Scientist: How can a helical binder cover exposed hydrophobic side chains while satisfying the polar and charged groups around them? That is the problem at this site on a DUF2249 domain-containing protein from Arcobacteraceae.

The target sequence is: MNLPKDAKKIKIDNSTVDFYTFIKDGTKYYYFDTSICAAPEPMINAMAGLKIINDTNDKLIMLNHQIPSGLFPRIDKVFDFEIERLEEQNNVLITFTYKKESLAEVDFNNNSCAGV

The starting minibinder, of 92 residues, is: DELEKVLKESRKQLEKLYKLFSEMAEKGELDEDIMEFFFEDVYDDFTKKLRKISGIDEEEVIKIAEKMYEKLLEMYIKMIEKIEKEKEKKKQ

Colleague: Every structure and binding effect here is computed, not measured. At the start, the binder's first helix lies against target A39, P40, E41 and I44. Its second helix also covers target A39 and P40, and reaches M43, M47, Q66, G70, L71 and R74.

Scientist: Rank L20H/E23R/E81P against the start. Which binds more strongly?

Colleague: The mutant is predicted to be far stronger and becomes the working design. In helix 1, H20 rests on target I44 as leucine does, but adds polar ring atoms. Position 23 still only grazes target N14, and position 81 in helix 3 has no steady contact. Binder K27 gains a salt bridge to target D13, which may help, but the contacts single out none of the mutations.

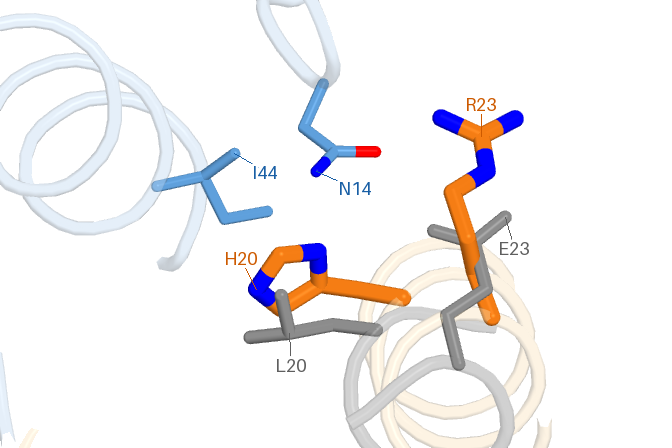
L20H/E23R near target N14 and I44, with old side chains gray, new ones orange and target residues blue. Only one of the repeated predictions is pictured each time, with dashes for its possible hydrogen bonds; a bond that most other predictions lack is treated as absent in the text.

Scientist: Is Q13D/L17M/F37W/D41E likely to gain or lose affinity?

Colleague: It is predicted to lose affinity. In helix 2, W37 adds contact with target R74, and binder E41 hydrogen-bonds to target S69 and G70. M17 stays on target P40. However, replacing Q13 removes a hydrogen bond to the backbone of target A39, a loss that may outweigh those additions.

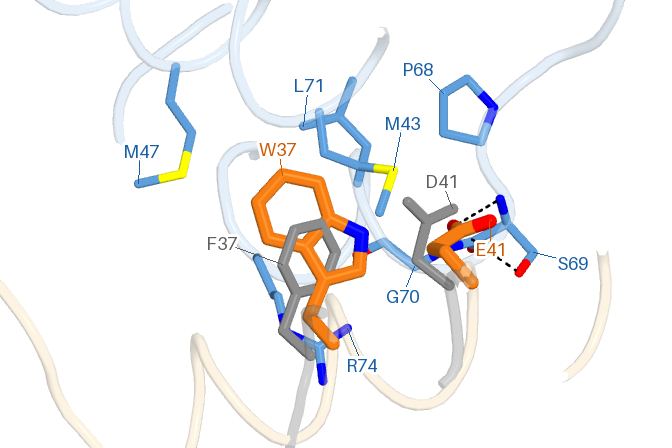
F37W/D41E beside target M43, S69, G70 and R74.

Scientist: Would you expect K16Q/L17M to bind less well than the working design?

Colleague: Yes, weaker binding is expected. Binder K16 forms a salt bridge with target E41, where neutral glutamine offers a hydrogen bond. L17 sits against target P40, whereas the more flexible methionine hardly meets it. Either change could loosen helix 1.

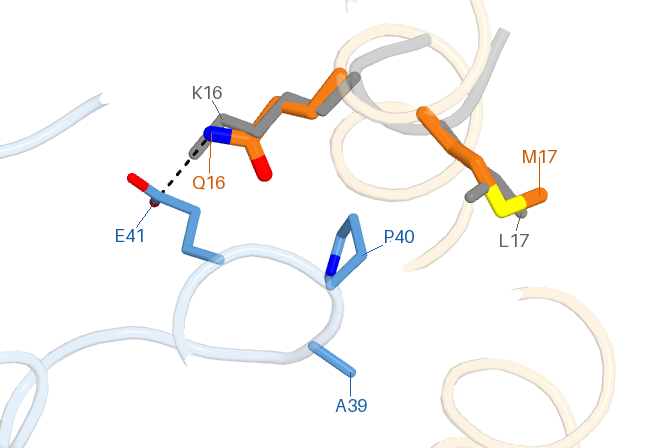
K16Q/L17M beside target A39, P40 and E41.

Scientist: Is E29A/D41E better, worse or the same?

Colleague: Far worse in the prediction, with no reliable placement on the target. Alanine cannot keep the salt bridge between loop residue E29 and target K51. That is a plausible cost, but it cannot be separated from lengthening binder residue 41.

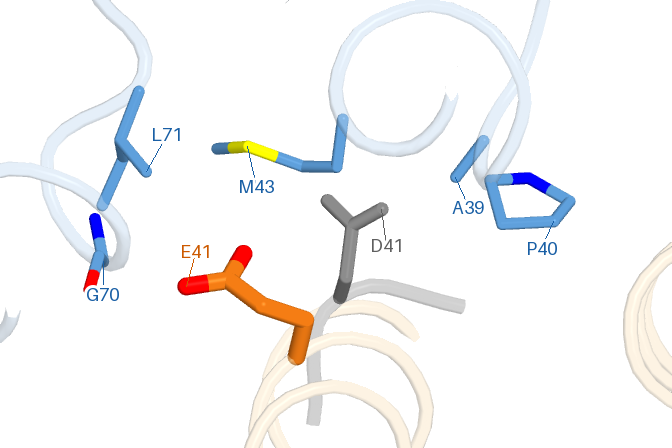
D41E near target A39, P40, M43 and G70.

Scientist: Which binds more strongly, I34L/F38Y/P81E or the working design?

Colleague: Neither; their predicted binding looks equivalent, so the working design stays. L34 only brushes target M47 and R74, and position 81 still has no steady contact. Y38 keeps target M43 and I44 but gives up P40 and M47. Binder D41 settles against target M43, perhaps compensating.

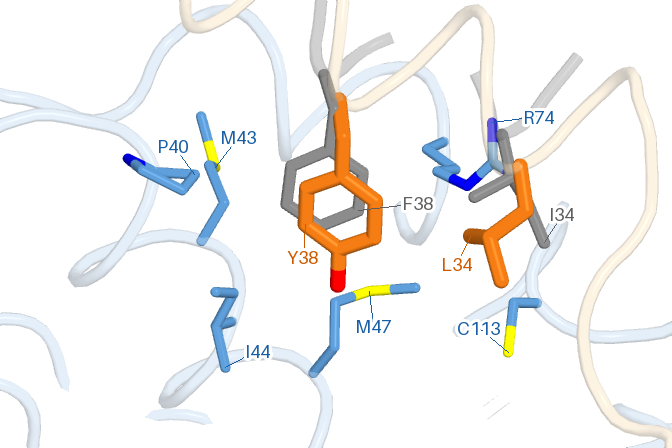
F38Y/I34L near target P40, M43, I44, M47 and R74.

Scientist: Should K16F/H20Y/F37M/D41K gain or lose affinity?

Colleague: A large loss is predicted, and the bound arrangement is uncertain. The mutant removes the charge that pairs with target E41, enlarges the ring on target I44, takes the aromatic ring off target M43 and L71, and reverses a nearby charge. Any of these could contribute.

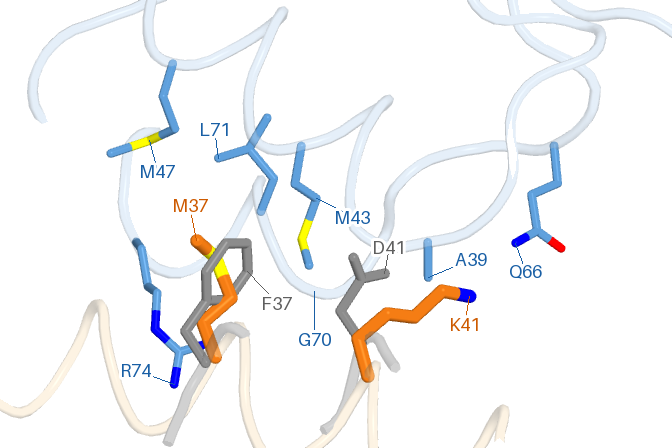
F37M/D41K near target M43, M47, G70 and L71.

Scientist: Would you anticipate weaker binding from K16S/F37W?

Colleague: No, comparable binding is predicted, and neither mutation is kept. S16 trades the salt bridge with target E41 for a hydrogen bond. W37 retains phenylalanine's contacts, reaches target R74 and hydrogen-bonds to the backbone of target G70. The larger ring seems to fit, though a gain there could mask a loss at binder position 16.

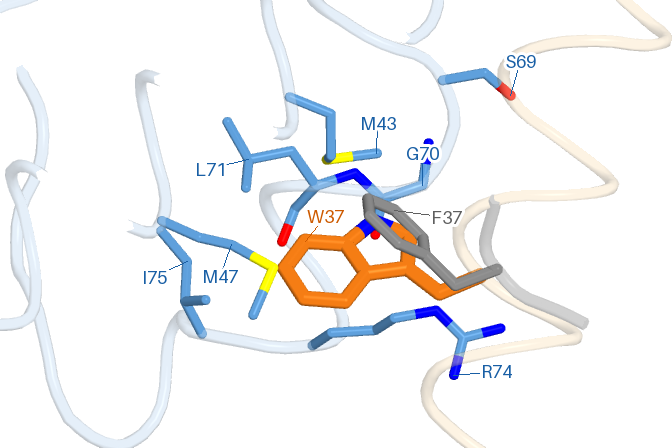
F37W among target M43, M47, G70, L71 and R74.

Scientist: Does Q13V/L17D/F38L come out better, worse or the same?

Colleague: Far worse for predicted binding, with no dependable pose to inspect. Valine lacks the amide that Q13 offers to target A39, aspartate puts charge where L17 meets target P40, and leucine removes the broad ring of F38. All are plausible penalties on this largely nonpolar surface.

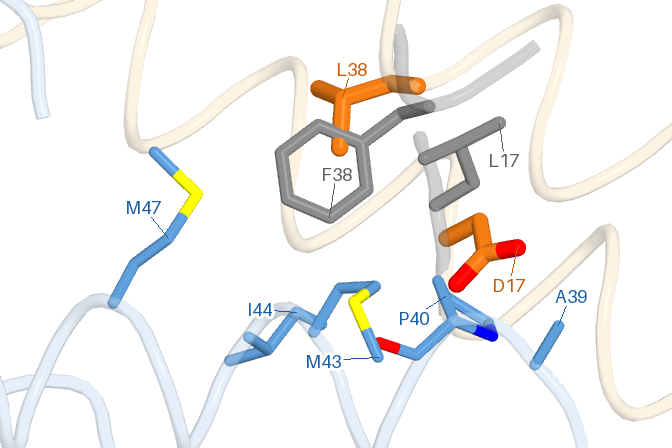
F38L/L17D, laid onto the working design's pose, near target P40, M43, I44 and M47.

Scientist: How does F38Y/K89L rank against the working design?

Colleague: They look equivalent in predicted affinity, so nothing is carried forward. Y38 again keeps target M43 and I44 while leaving P40 and M47, and binder D41 again gains target M43. Position 89 in helix 3 makes no lasting contact either way. The added hydroxyl appears tolerated here, without evident benefit.

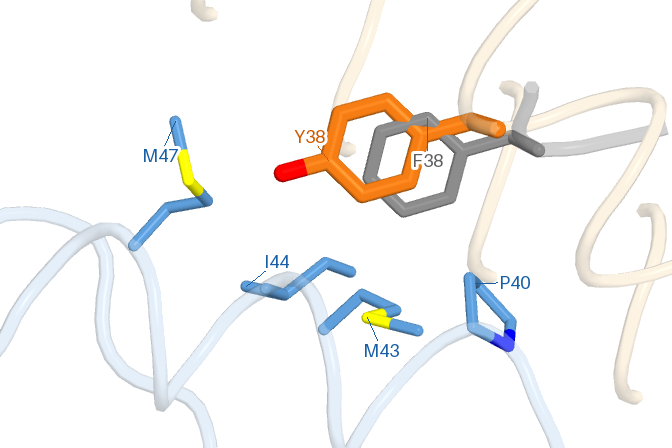
F38Y beside target P40, M43, I44 and M47.

Scientist: Assess K27Q/F37Y/F38V. Is affinity likely to rise or fall?

Colleague: It is predicted to fall sharply, and no convincing complex emerges. Q27 cannot form lysine's salt bridge to target D13, Y37 brings a hydroxyl toward a mostly nonpolar patch, and V38 is much smaller than phenylalanine. Both charge pairing and packing may suffer.

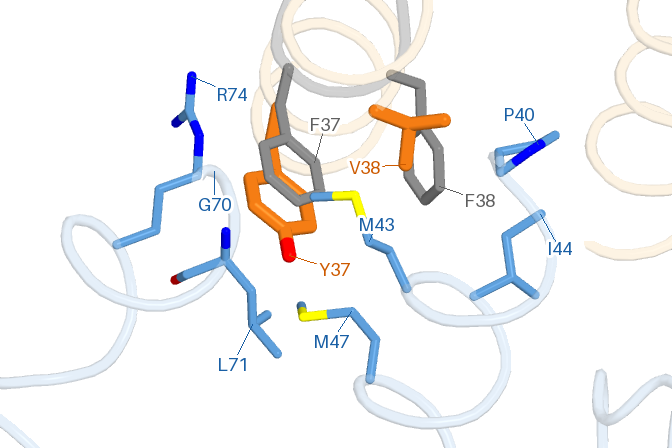
F37Y/F38V near target P40, M43, M47 and L71.

Scientist: Would E29D/I34L/F38Y/D41E be expected to bind less well?

Colleague: No, better binding is expected, and this becomes the working design. D29 exchanges the salt bridge with target K51 for a hydrogen bond to target N14, despite approaching the negative target D13. Binder H20 and M24 also engage N14, the histidine through a hydrogen bond to its backbone. The longer binder E41 rests on target M43, Y38 keeps all of phenylalanine's partners, and L34 remains peripheral.

Since I34L/F38Y brings no gain in an earlier mutant, E29D, D41E or the combination may be responsible.

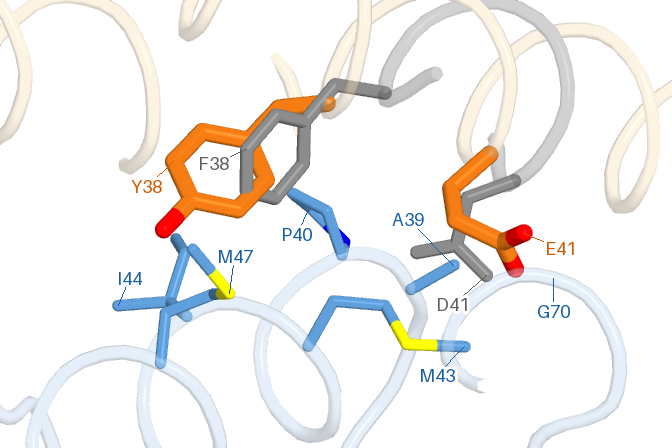
F38Y/D41E beside target P40, M43, I44 and M47.

Scientist: Is E26K/Y38F/E74K better, worse or the same?

Colleague: Worse, by prediction. Restoring F38 loses contact with target M47, and binder K27 loses its hydrogen bond to target N14. Neither new lysine steadily touches the target, but two charge reversals could act at a distance, so the missing hydroxyl cannot take all the blame on this evidence.

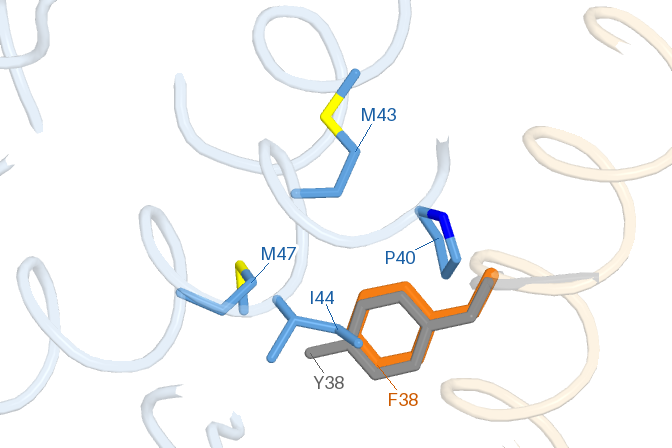
Y38F beside target P40, M43, I44 and M47.

Scientist: Rank K27R/F37L against the working design. Which is stronger?

Colleague: The working design is predicted to bind more strongly. R27 preserves the salt bridge to target D13 but drops the hydrogen bond to N14. The smaller L37 no longer reaches target L71, and binder D33 loses its salt bridge with target R74. A new pairing of D29 with target K51 apparently fails to compensate.

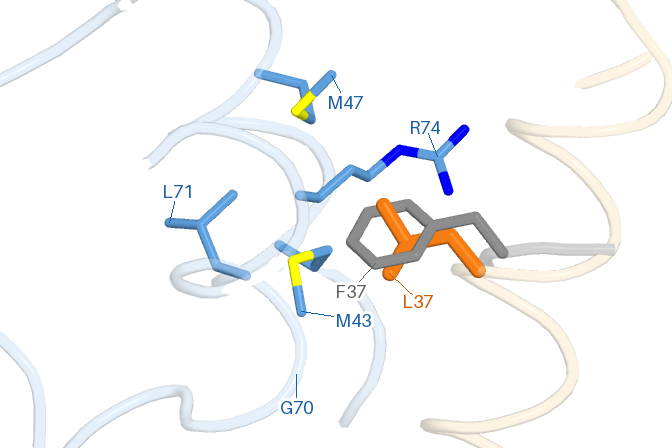
F37L among target M43, M47, G70, L71 and R74.

Scientist: Is F21M/D44K likely to gain or lose affinity?

Colleague: A gain is predicted, and both mutations join the working design. The contacts explain little directly: position 21 has no steady partner on the target, and binder K44, in helix 2, only skims target G70. Elsewhere, K48 gains a hydrogen bond to target Q66, and L34 takes over target M47 from F37 and Y38. The helices may be seated a little differently.

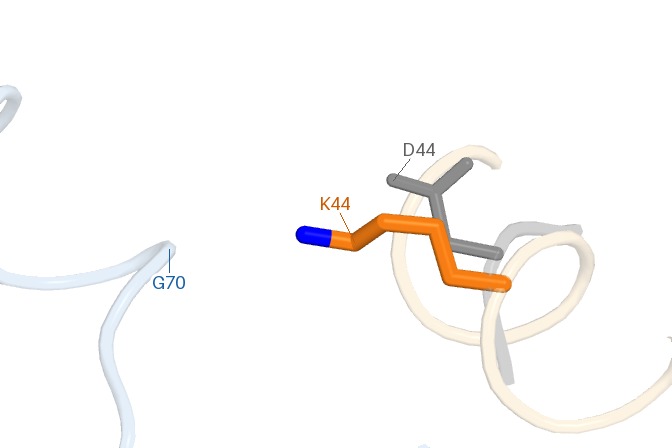
D44K near target G70.

Scientist: Would you anticipate weaker binding with H20L/E41Q?

Colleague: Yes, much weaker binding is predicted. L20 keeps target I44 but loses N14 and T16, including the backbone hydrogen bond that a hydrocarbon side chain cannot make. Binder Q41 retains target M43 and adds P40. That points toward the histidine, although removing the charge at binder position 41 may matter too.

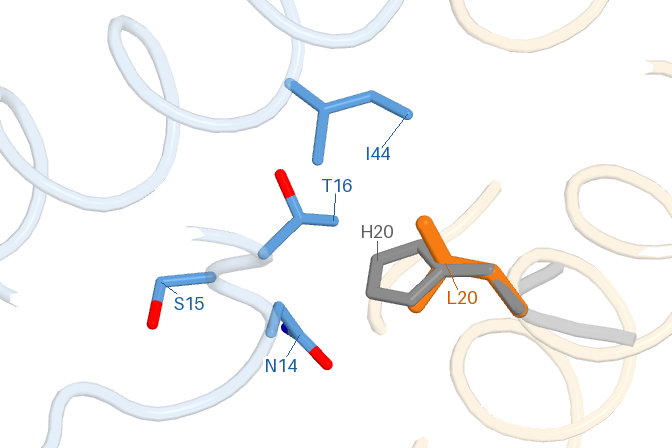
H20L near target N14, S15, T16 and I44.

Scientist: Is Q13W/F37A/E41Q better, worse or the same for binding?

Colleague: It is predicted to be worse. W13 spreads across target A38 through E41 and keeps the backbone hydrogen bond, while binder Q41 adds one to target S69. But A37 retains only target M43, abandoning G70, L71 and R74. Binder D33 and K48 also lose their salt bridge and hydrogen bond, respectively. The added contacts seem unable to repay these losses.

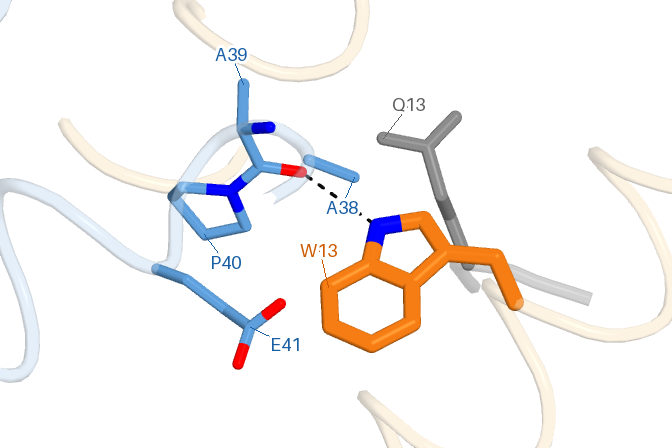
Q13W beside target A38, A39, P40 and E41.

Scientist: Between F37L/E41M/V42L and the working design, which binds more strongly?

Colleague: The working design, by a wide predicted margin. L37 loses target G70 and L71, and the salt bridge from D33 to target R74 disappears again. M41 adds target P40, which position 42 touches before and after. Extra hydrophobic bulk nearby appears to be no substitute for the ring.

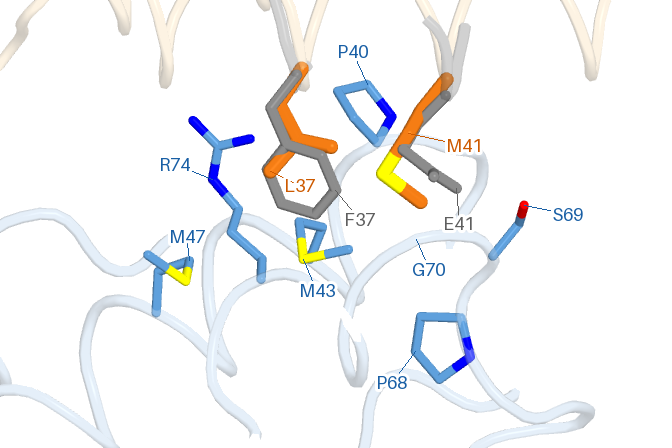
F37L/E41M near target P40, M43, G70 and R74.

Scientist: Should affinity rise or fall with L17E/F37Y/E41V?

Colleague: A steep fall is predicted, leaving the binder's placement unresolved. E17 brings charge to target P40, Y37 adds a hydroxyl that may lack a partner, and valine is shorter and less favorable in a helix than glutamate. Their separate effects are unknown.

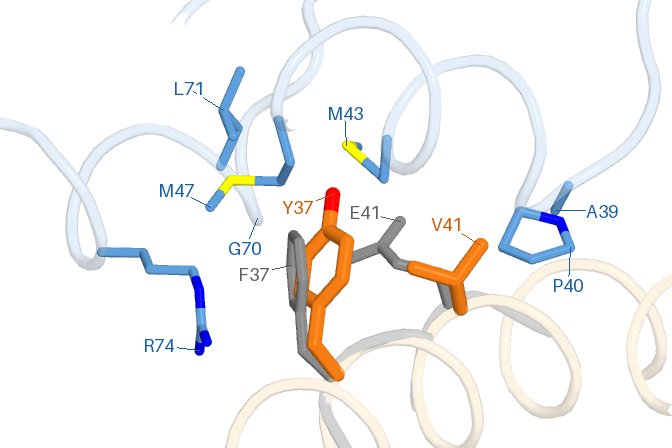
F37Y/E41V, laid onto the working design's pose, near target M43, G70, L71 and R74.

Scientist: Would you expect K27Y/D33L/F37W/K48D to bind less well?

Colleague: Yes, far weaker binding is expected. W37 covers phenylalanine's patch and adds target M47, but the other mutations remove polar links: binder K27 to target D13 and N14, D33 to target R74, and K48 to target Q66. Since tryptophan is tolerated in an earlier mutant, those losses are the likelier cause.

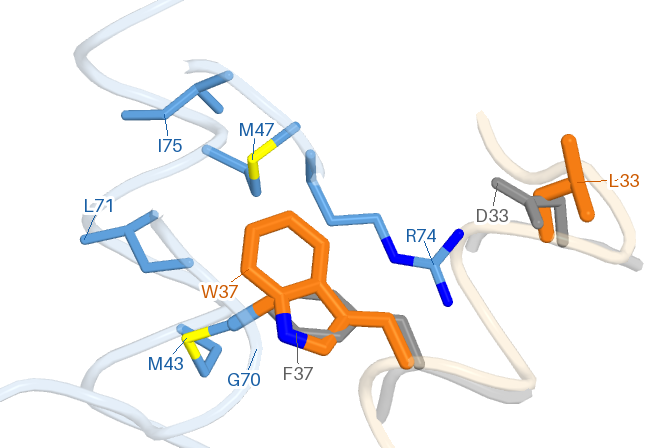
F37W/D33L near target M43, M47, L71 and R74.

Scientist: Which design is best overall?

Colleague: The one carrying L20H/F21M/E23R/E29D/I34L/F38Y/D41E/D44K/E81P. It is predicted to bind far better than the start, with a confidently modelled interface.

Its sequence is: DELEKVLKESRKQLEKLYKHMSRMAEKGDLDEDLMEFYFEEVYKDFTKKLRKISGIDEEEVIKIAEKMYEKLLEMYIKMIPKIEKEKEKKKQ

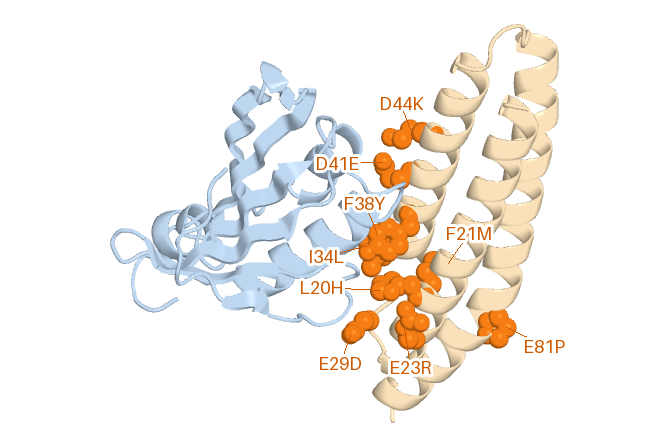
The final complex, with the target pale blue, the binder pale orange and side chains that differ from the start as orange spheres.

Scientist: What does this target want from a binder?

Colleague: The predictions favor an aromatic center: F37 against target M43, G70, L71 and R74, and Y38 against target P40, M43 and I44. Nonpolar L17 and V42 flank target P40, while L34 covers target M47. Around that center, they favor matched polar groups: Q13 and H20 bonding to the backbones of target A39 and N14, K27 pairing with target D13, D29 with target N14 and K51, D33 with target R74, and K48 with target Q66.

They disfavor mutants that put small or aliphatic residues at binder positions 37 or 38, place an acid at 17, or strip away the surrounding polar links. Because the mutations come in groups, these preferences are inferences, but added contact in one place repeatedly fails to make up for lost partners in another.